Substitutions in a minibinder designed against a MarR family regulator

Target, a MarR family winged helix-turn-helix transcriptional regulator from Bacillaceae: MSQDADMNVYEQLLISLKKVHRSSVDVMKQNAQELSPGQLFLLFMIYEHGKMKMTDIAHYFGITPGAATGIADKLEKQALIERGRDANDRRMVVISLSDKGLAYVLNQKKAHVKVFESIFGQFSEEELAATVHSLNKIYHALDQYQAEHSSD

Starting binder, 94 residues: GLPKSHRRLIRFARMYMPESSKNPKLALKFKAALSDANSIEELKKVLKEYEKKDPNLKKDFIKGLKKELKDIGDGPKAKERREFLKELIKEAEQ

Computed backbone of the complex, before any changes:
């Protein structure tokens, strides 16, 4: 509180982003009882991409290919994902959601929205829309910076 | 292929698509096909193909693109990304 009043706006922004991120993760963990946070995040990533190459998973998580394979092995044992080969490069392992995995992701997304309705239901629709817009502007500035300063 | 920043815009536009309880598997295949496209021309082919299967997929994707365009800032560093989204929306609506 008093520390925030003495900081410049950029320090305040950095702190606010960290606090929101940490609190959001904690809230989402409470609603994912059967999967680790990494496993759940991977399912959401696969859902958003439609499919993912194993090498892309390792790169995105900043982990070794072996660690990525380990997470995928656990999800496959639970019948939540399927492995296949890329149509253009049959040596490339491609991961997609099974029917069970898709149903799981969709149910988790519904549950997360219900939690958000409970937490933020006292906010006006106008206030929430303005907040979403501001957060998206921040995201796009960060993403643009990364694209300009990254070789990938 | 498309620059990484352009691919990220497509990915996030897909996040605004409503979940469909009637055709969730088809929506997943659509997302995968969009991920494989390497140009606006290839994206248009995917949109045309999947529009035949479910017209809401193309409609909802364009709505997501417009949401992304609305939220990108007007600064000079965002110009290329804004121009990409404007062109893709224009081509998709033709």
């Amino acid at each position: 509180m008093s520390q925030d009043a003495d900081m410049n706006v950029y320090e305040q922004l950095l702190i606010s982003l960290k606090k929101v991120h940490r609190s959001s993760v904690d809230v989402m963990k409470q609603n994912a009882q059967e999967l680790s946070p990494g496993q759940l995040f991977l399912l959401f990533m696969i859902y958003e991409h439609g499919k993912m190459k194993m090498t892309d998973i390792a790169h995105y998580f900043g982990i070794t290919p072996g660690a990525a394979t380990g997470i995928a092995d656990k999800l496959e044992k639970q019948a939540l994902i399927e492995r296949g080969r890329d149509a253009n490069d049959r040596r490339m392992v491609v991961i997609s959601l099974s029917d069970k995995g898709l149903a799981y992701v969709l149910n988790q997304k519904k549950a997360h929205v219900k939690v958000f309705e409970s937490i933020f239901g006292q906010f006006s629709e106008e206030e929430l829309a303005a907040t979403v817009h501001s957060l998206n502007k921040i995201y796009h500035a960060l993403d643009q910076y990364q694209a300009e300063h990254s070789s990938d | 292929g498309l620059p990484k920043s352009h691919r990220r815009l497509i990915r996030f536009a897909r996040m605004y698509m409503p979940e469909s309880s009637k055709n969730p598997k088809l929506a997943l295949k659509f997302k995968a096909a969009l991920s494989d496209a390497n140009s606006i021309e290839e994206l248009k082919k995917v949109l045309k193909e999947y529009e035949k299967k479910d017209p809401n997929l193309k409609k909802d994707f364009i709505k997501g693109l417009k949401k992304e365009l609305k939220d990108i800032g007007d600064g000079p560093k965002a110009k290329e990304r804004r121009e990409f989204l404007k062109e893709l929306i224009k081509e998709a609506e033709q």

The site was largely helical. Binder helix 2 lay across target Y47, G50, K51, L97 and L102, while helices 4 and 5 met the target helix bearing H133, N136, H140 and D143. Helix 1 reached both patches. All structures and binding outcomes here were computed, not measured. Each variant was built from and compared with the reference, the best design up to that point.

L28R with R81D was predicted to weaken binding greatly, and no reliable pose emerged. Binder L28 had packed against target Y47, G50 and L97, and binder R81 had formed a salt bridge with target D143. A charge in the nonpolar patch or an acid facing another acid could each explain the loss.

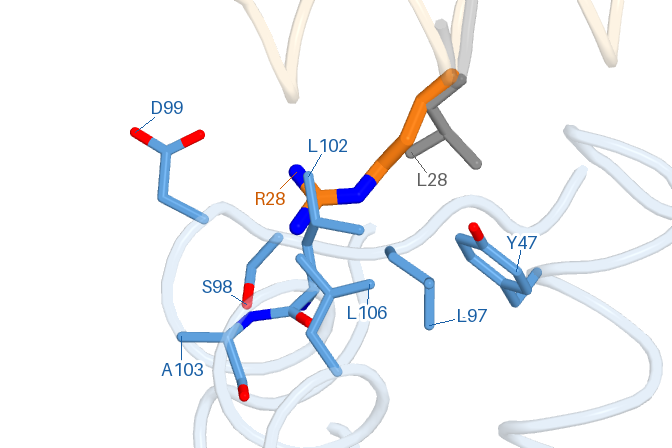
L28R overlaid on the reference pose near target Y47, L97 and L102, with the old side chain gray, the new one orange and target residues blue. Throughout, dashed lines are the polar contacts of just the one model drawn; the discussion ignores those that don't recur across predictions.

Per the model, S35L with D71Q probably lowered affinity, leaving the pose uncertain. Binder S35 had hydrogen-bonded to the backbone of target H49, which a leucine side chain cannot do, and binder D71 to target H133 and N136. Either change might have been responsible.

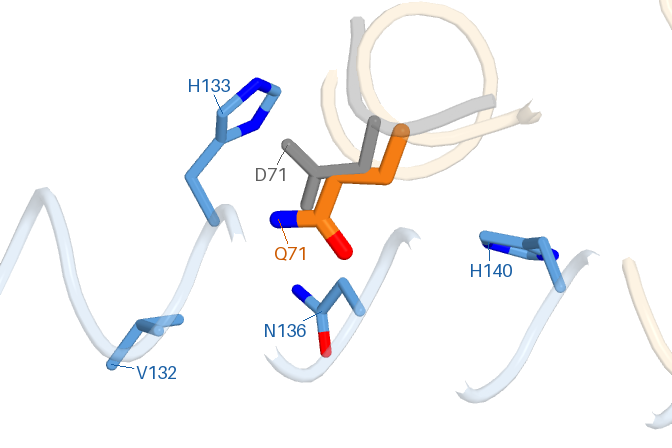
D71Q overlaid on the reference pose near target H133, N136 and H140.

With K31L applied, predicted binding was reduced, again without a dependable pose. Binder K31, in helix 2, had packed on target Y47 and paired with target E48. Leucine offered nonpolar surface but lacked the reach and charge of lysine.

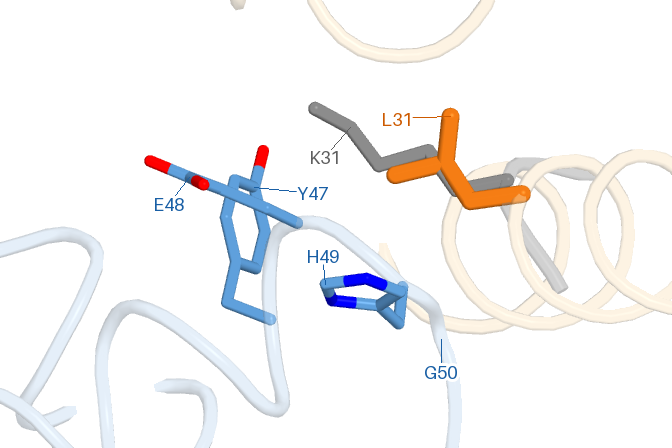
K31L beside target Y47 and E48.

E19S with K31E sharply weakened modelled binding, and the binder could not be placed with confidence. Binder loop residue E19 had hydrogen-bonded to target Y47 and formed a salt bridge with target K109. Serine was probably too short to do both, and E31 risked repelling target E48.

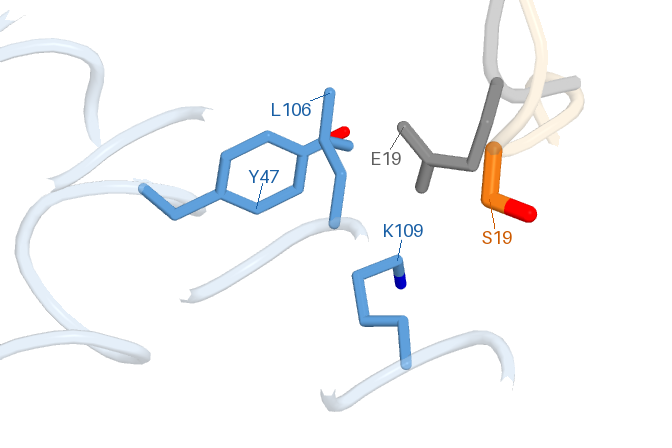
E19S beside target Y47, L106 and K109.

According to the model, K25A left affinity about the same, and it was not kept. The helix 2 lysine's salt bridge with target D99 disappeared, and alanine only grazed target L102, on which binder L28 now packed. That charge pair appeared dispensable.

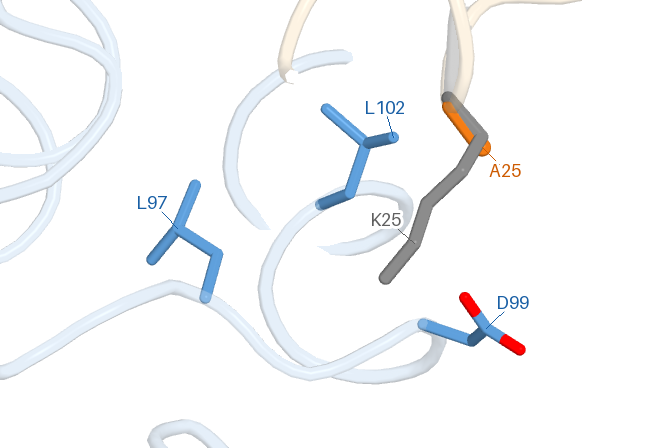
K25A beside target D99 and L102.

With F12T applied, predicted binding was enhanced, and this variant became the reference. Both residues packed on target Y139 from helix 1, while binder R11 lost its hydrogen bond to target H49. The smaller threonine may have fitted more easily, but the contacts did not explain the gain.

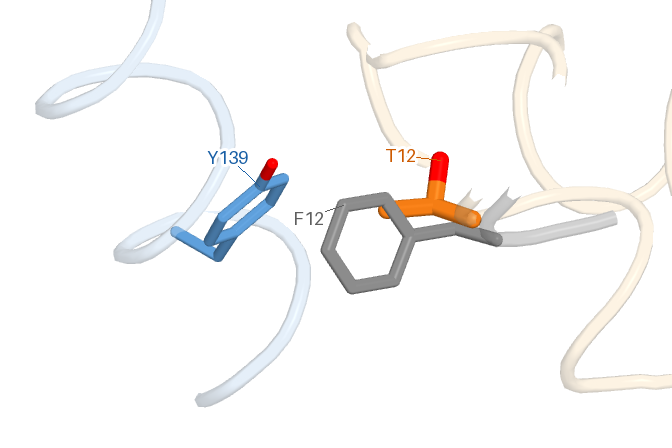
F12T beside target Y139.

K31W was predicted to weaken binding. Whereas lysine had packed on target Y47, tryptophan only brushed target E48, H49 and G50. Binder R11 and R14 gained contacts nearby, but binder D71 and I72 lost their packing on target N136 and H140, suggesting that the bulky ring shifted the binder.

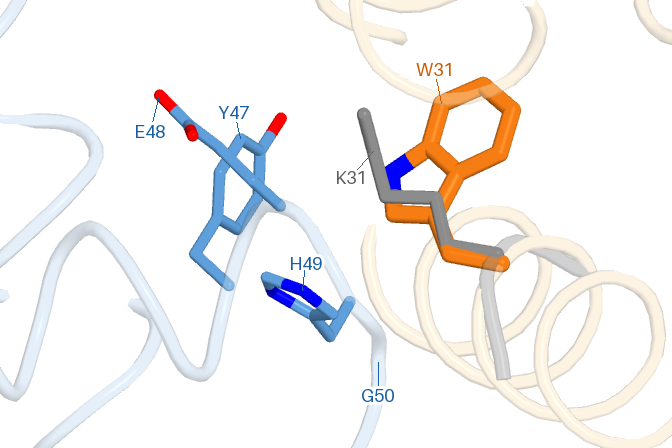
K31W beside target Y47, E48, H49 and G50.

In the model, K31F lowered affinity substantially and yielded no trustworthy pose. A rigid, uncharged ring was apparently a poor replacement for the flexible lysine against target Y47.

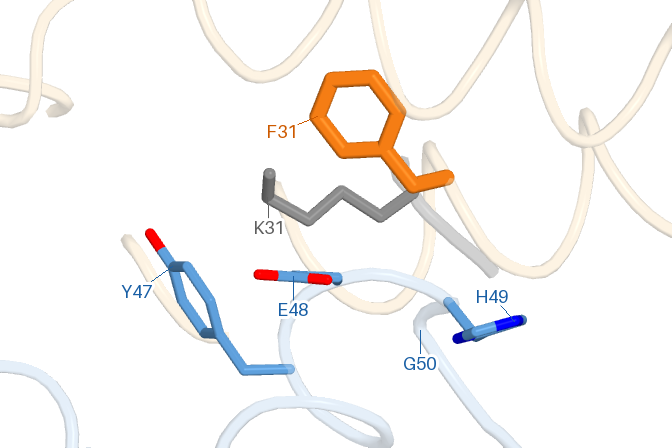
K31F beside target Y47 and E48.

With S35D applied, binding was presumably reduced in the model. The serine's bond to the target H49 backbone gave way to a different hydrogen bond and packing with that histidine. Binder Y16 and E68 lost hydrogen bonds to target N136 and H140, so the larger residue may have disturbed the other patch.

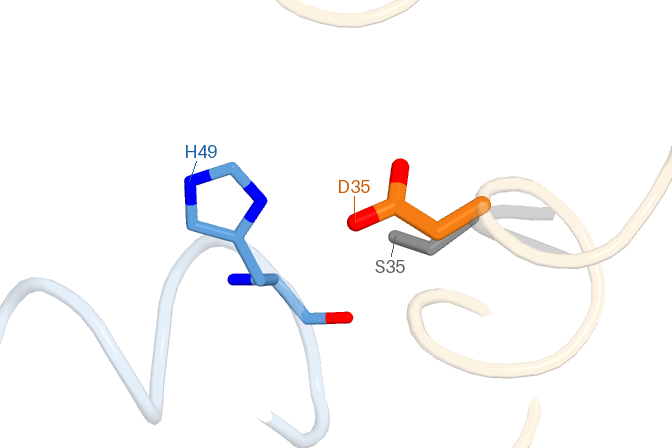
S35D beside target H49.

L9S had little effect on predicted binding and was not retained. Binder L9, in helix 1, had only skimmed target H140, and serine made no lasting contact. Several other contacts rearranged, but this position seemed to contribute little directly.

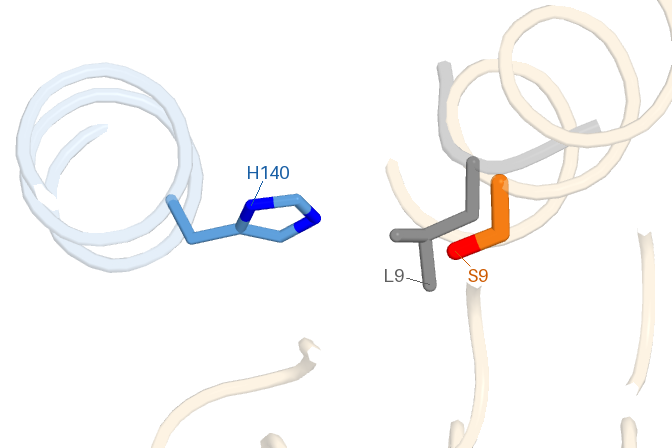
L9S near target H140.

Per the model, K31H with D71Q probably lowered affinity. Histidine gave up the lysine's packing on target Y47. Glutamine still packed on target N136 but hydrogen-bonded to target H140 instead of H133 and N136, and binder I72 lost its packing on target H140. The two effects could not be separated.

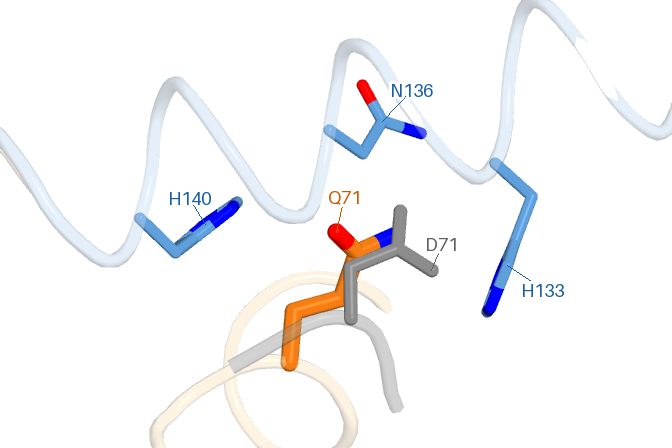
D71Q beside target H133, N136 and H140.

With R11W and K70D applied, predicted binding was enhanced, and both entered the reference. Binder R11 had packed on target H49; tryptophan packed on target E48 as well and hydrogen-bonded to H49, as its broad ring and NH group allow. In helix 4, K70 had made no stable contact, and D70 just reached target H133. The contacts pointed toward tryptophan, although neither substitution was tested alone.

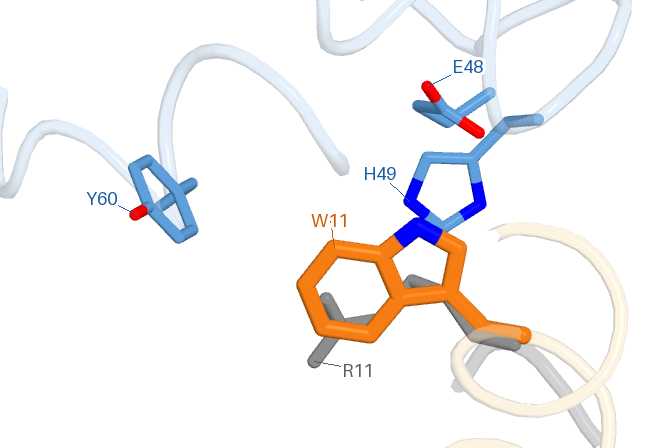
R11W beside target E48, H49 and Y60.

L9Y with K67M weakened computed binding. Tyrosine, like leucine, scarcely met target H140, and methionine lost the faint contact of binder K67 with target V132 and N136. Binder R14 and R81 even gained contacts, leaving the decline unexplained.

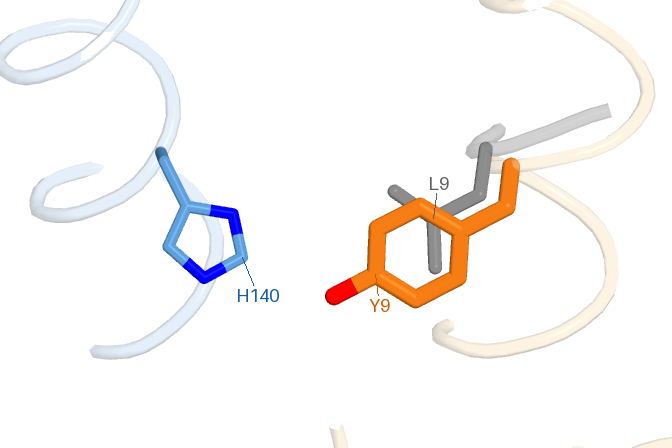
L9Y near target H140.

The model indicated that I10V with R14M probably boosted affinity, and both were carried forward. Binder position 10 had no persistent target contact before or after. R14 had only grazed target E48 and H49, whereas methionine packed on H49, plausibly a better use of a long, flexible side chain. Binder T12 and E19 gained hydrogen bonds to target Y139 and Y47, while binder W11 lost its hydrogen bond to H49 and its packing on E48. Neither substitution could be credited alone.

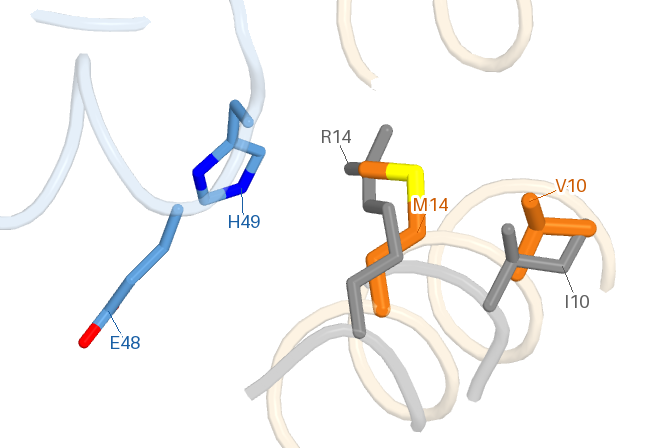
R14M and I10V, with target E48 and H49.

With K31F and N38K applied, predicted binding was greatly reduced. Phenylalanine packed on target Y47 and E48, which K31 touched only lightly in this reference, and binder loop position 38 lost its slight contact with target N88. Binder M14 lost its packing on target H49, as did binder K25 and L28 on target L102, so the ring may have fitted at its neighbors' expense.

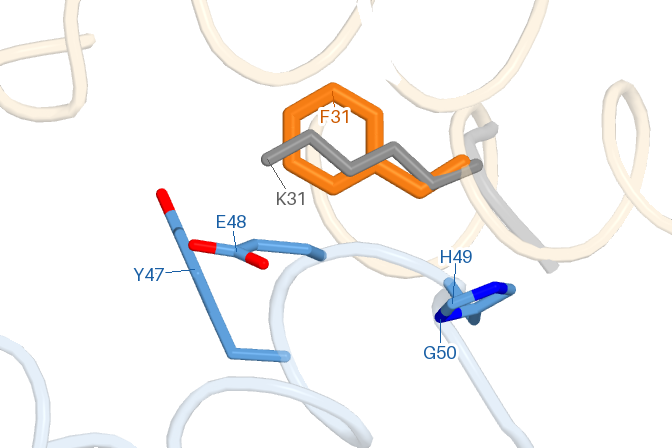
K31F beside target Y47, E48, H49 and G50.

K31V was predicted to weaken binding severely, with no credible pose. The lysine's light contacts with target Y47 through G50 hardly accounted for this. Its charge near target E48 may have mattered, as may valine's poor fit in a helix.

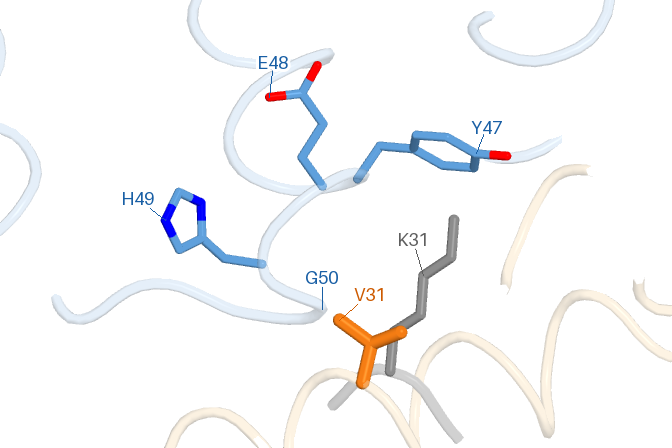
K31V beside target Y47, E48, H49 and G50.

Per the model, L28F with D36G probably lowered affinity. Phenylalanine kept all the leucine's packing partners and added target I46. Glycine removed the salt bridge from binder D36 to target K51, along with a like-charge approach to target D86. The lost bridge, a loosened helix 2 or crowding by the ring could each have contributed.

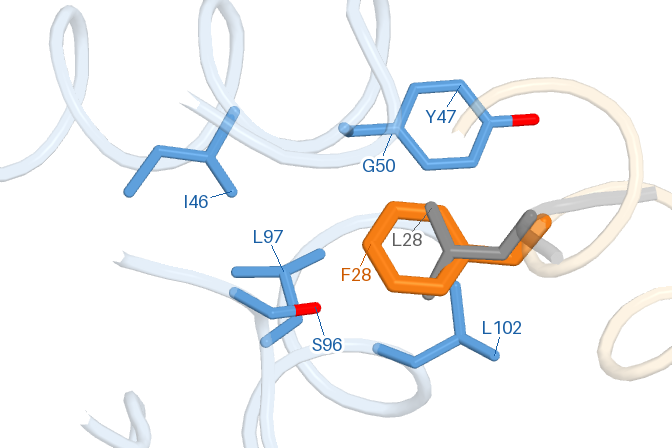
L28F beside target I46, Y47, G50, L97 and L102.

With Y16T and N38A applied, predicted binding was roughly maintained, and the reference stood. Binder Y16 had packed on target N136 and hydrogen-bonded to target H140, and binder N38 had grazed target N88. Neither replacement held a steady contact, suggesting that these interactions were expendable, though a new hydrogen bond from binder R81 to target Q144 may have compensated.

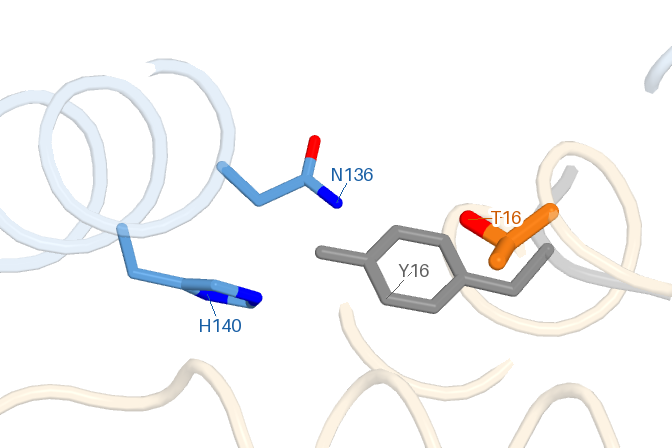
Y16T near target N136 and H140.

The best design carried I10V, R11W, F12T, R14M and K70D. It had a confidently modelled interface and was predicted to bind far better than the starting binder.

Final binder: GLPKSHRRLVWTAMMYMPESSKNPKLALKFKAALSDANSIEELKKVLKEYEKKDPNLKKDFIKGLKKELDDIGDGPKAKERREFLKELIKEAEQ

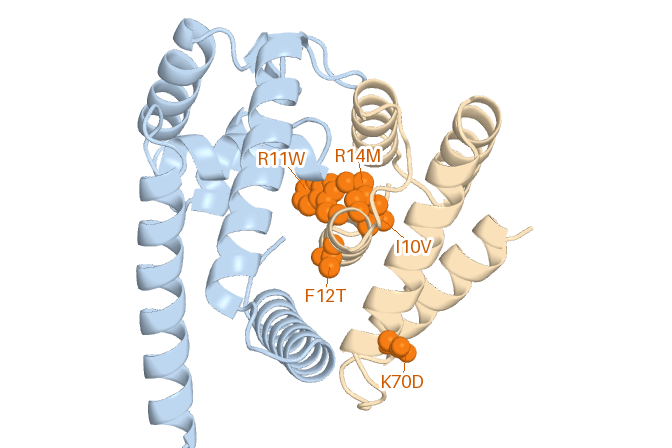
The final complex, with the target pale blue, the binder pale orange and side chains that differ from the start as orange spheres.

Overall, the predictions favored uncharged packing residues on binder helix 1: threonine at 12 against target Y139, and tryptophan at 11 and methionine at 14 against target H49, the latter two each tested only with a second substitution. On helix 2, they favored lysine at 31 near target Y47 and E48, and a small serine at 35 bonding to the target H49 backbone.

With evidence only from paired substitutions, the predictions also favored keeping binder L28 on the target's nonpolar patch, binder D71 at target H133 and N136, and the salt bridges from binder E19, D36 and R81 to target K109, K51 and D143. Binder positions 9, 16, 25 and 38 tolerated smaller residues without benefit. The changes to avoid were aromatic or branched nonpolar residues at 31, aspartate at 35 and, less certainly, charge reversals facing target E48 or D143.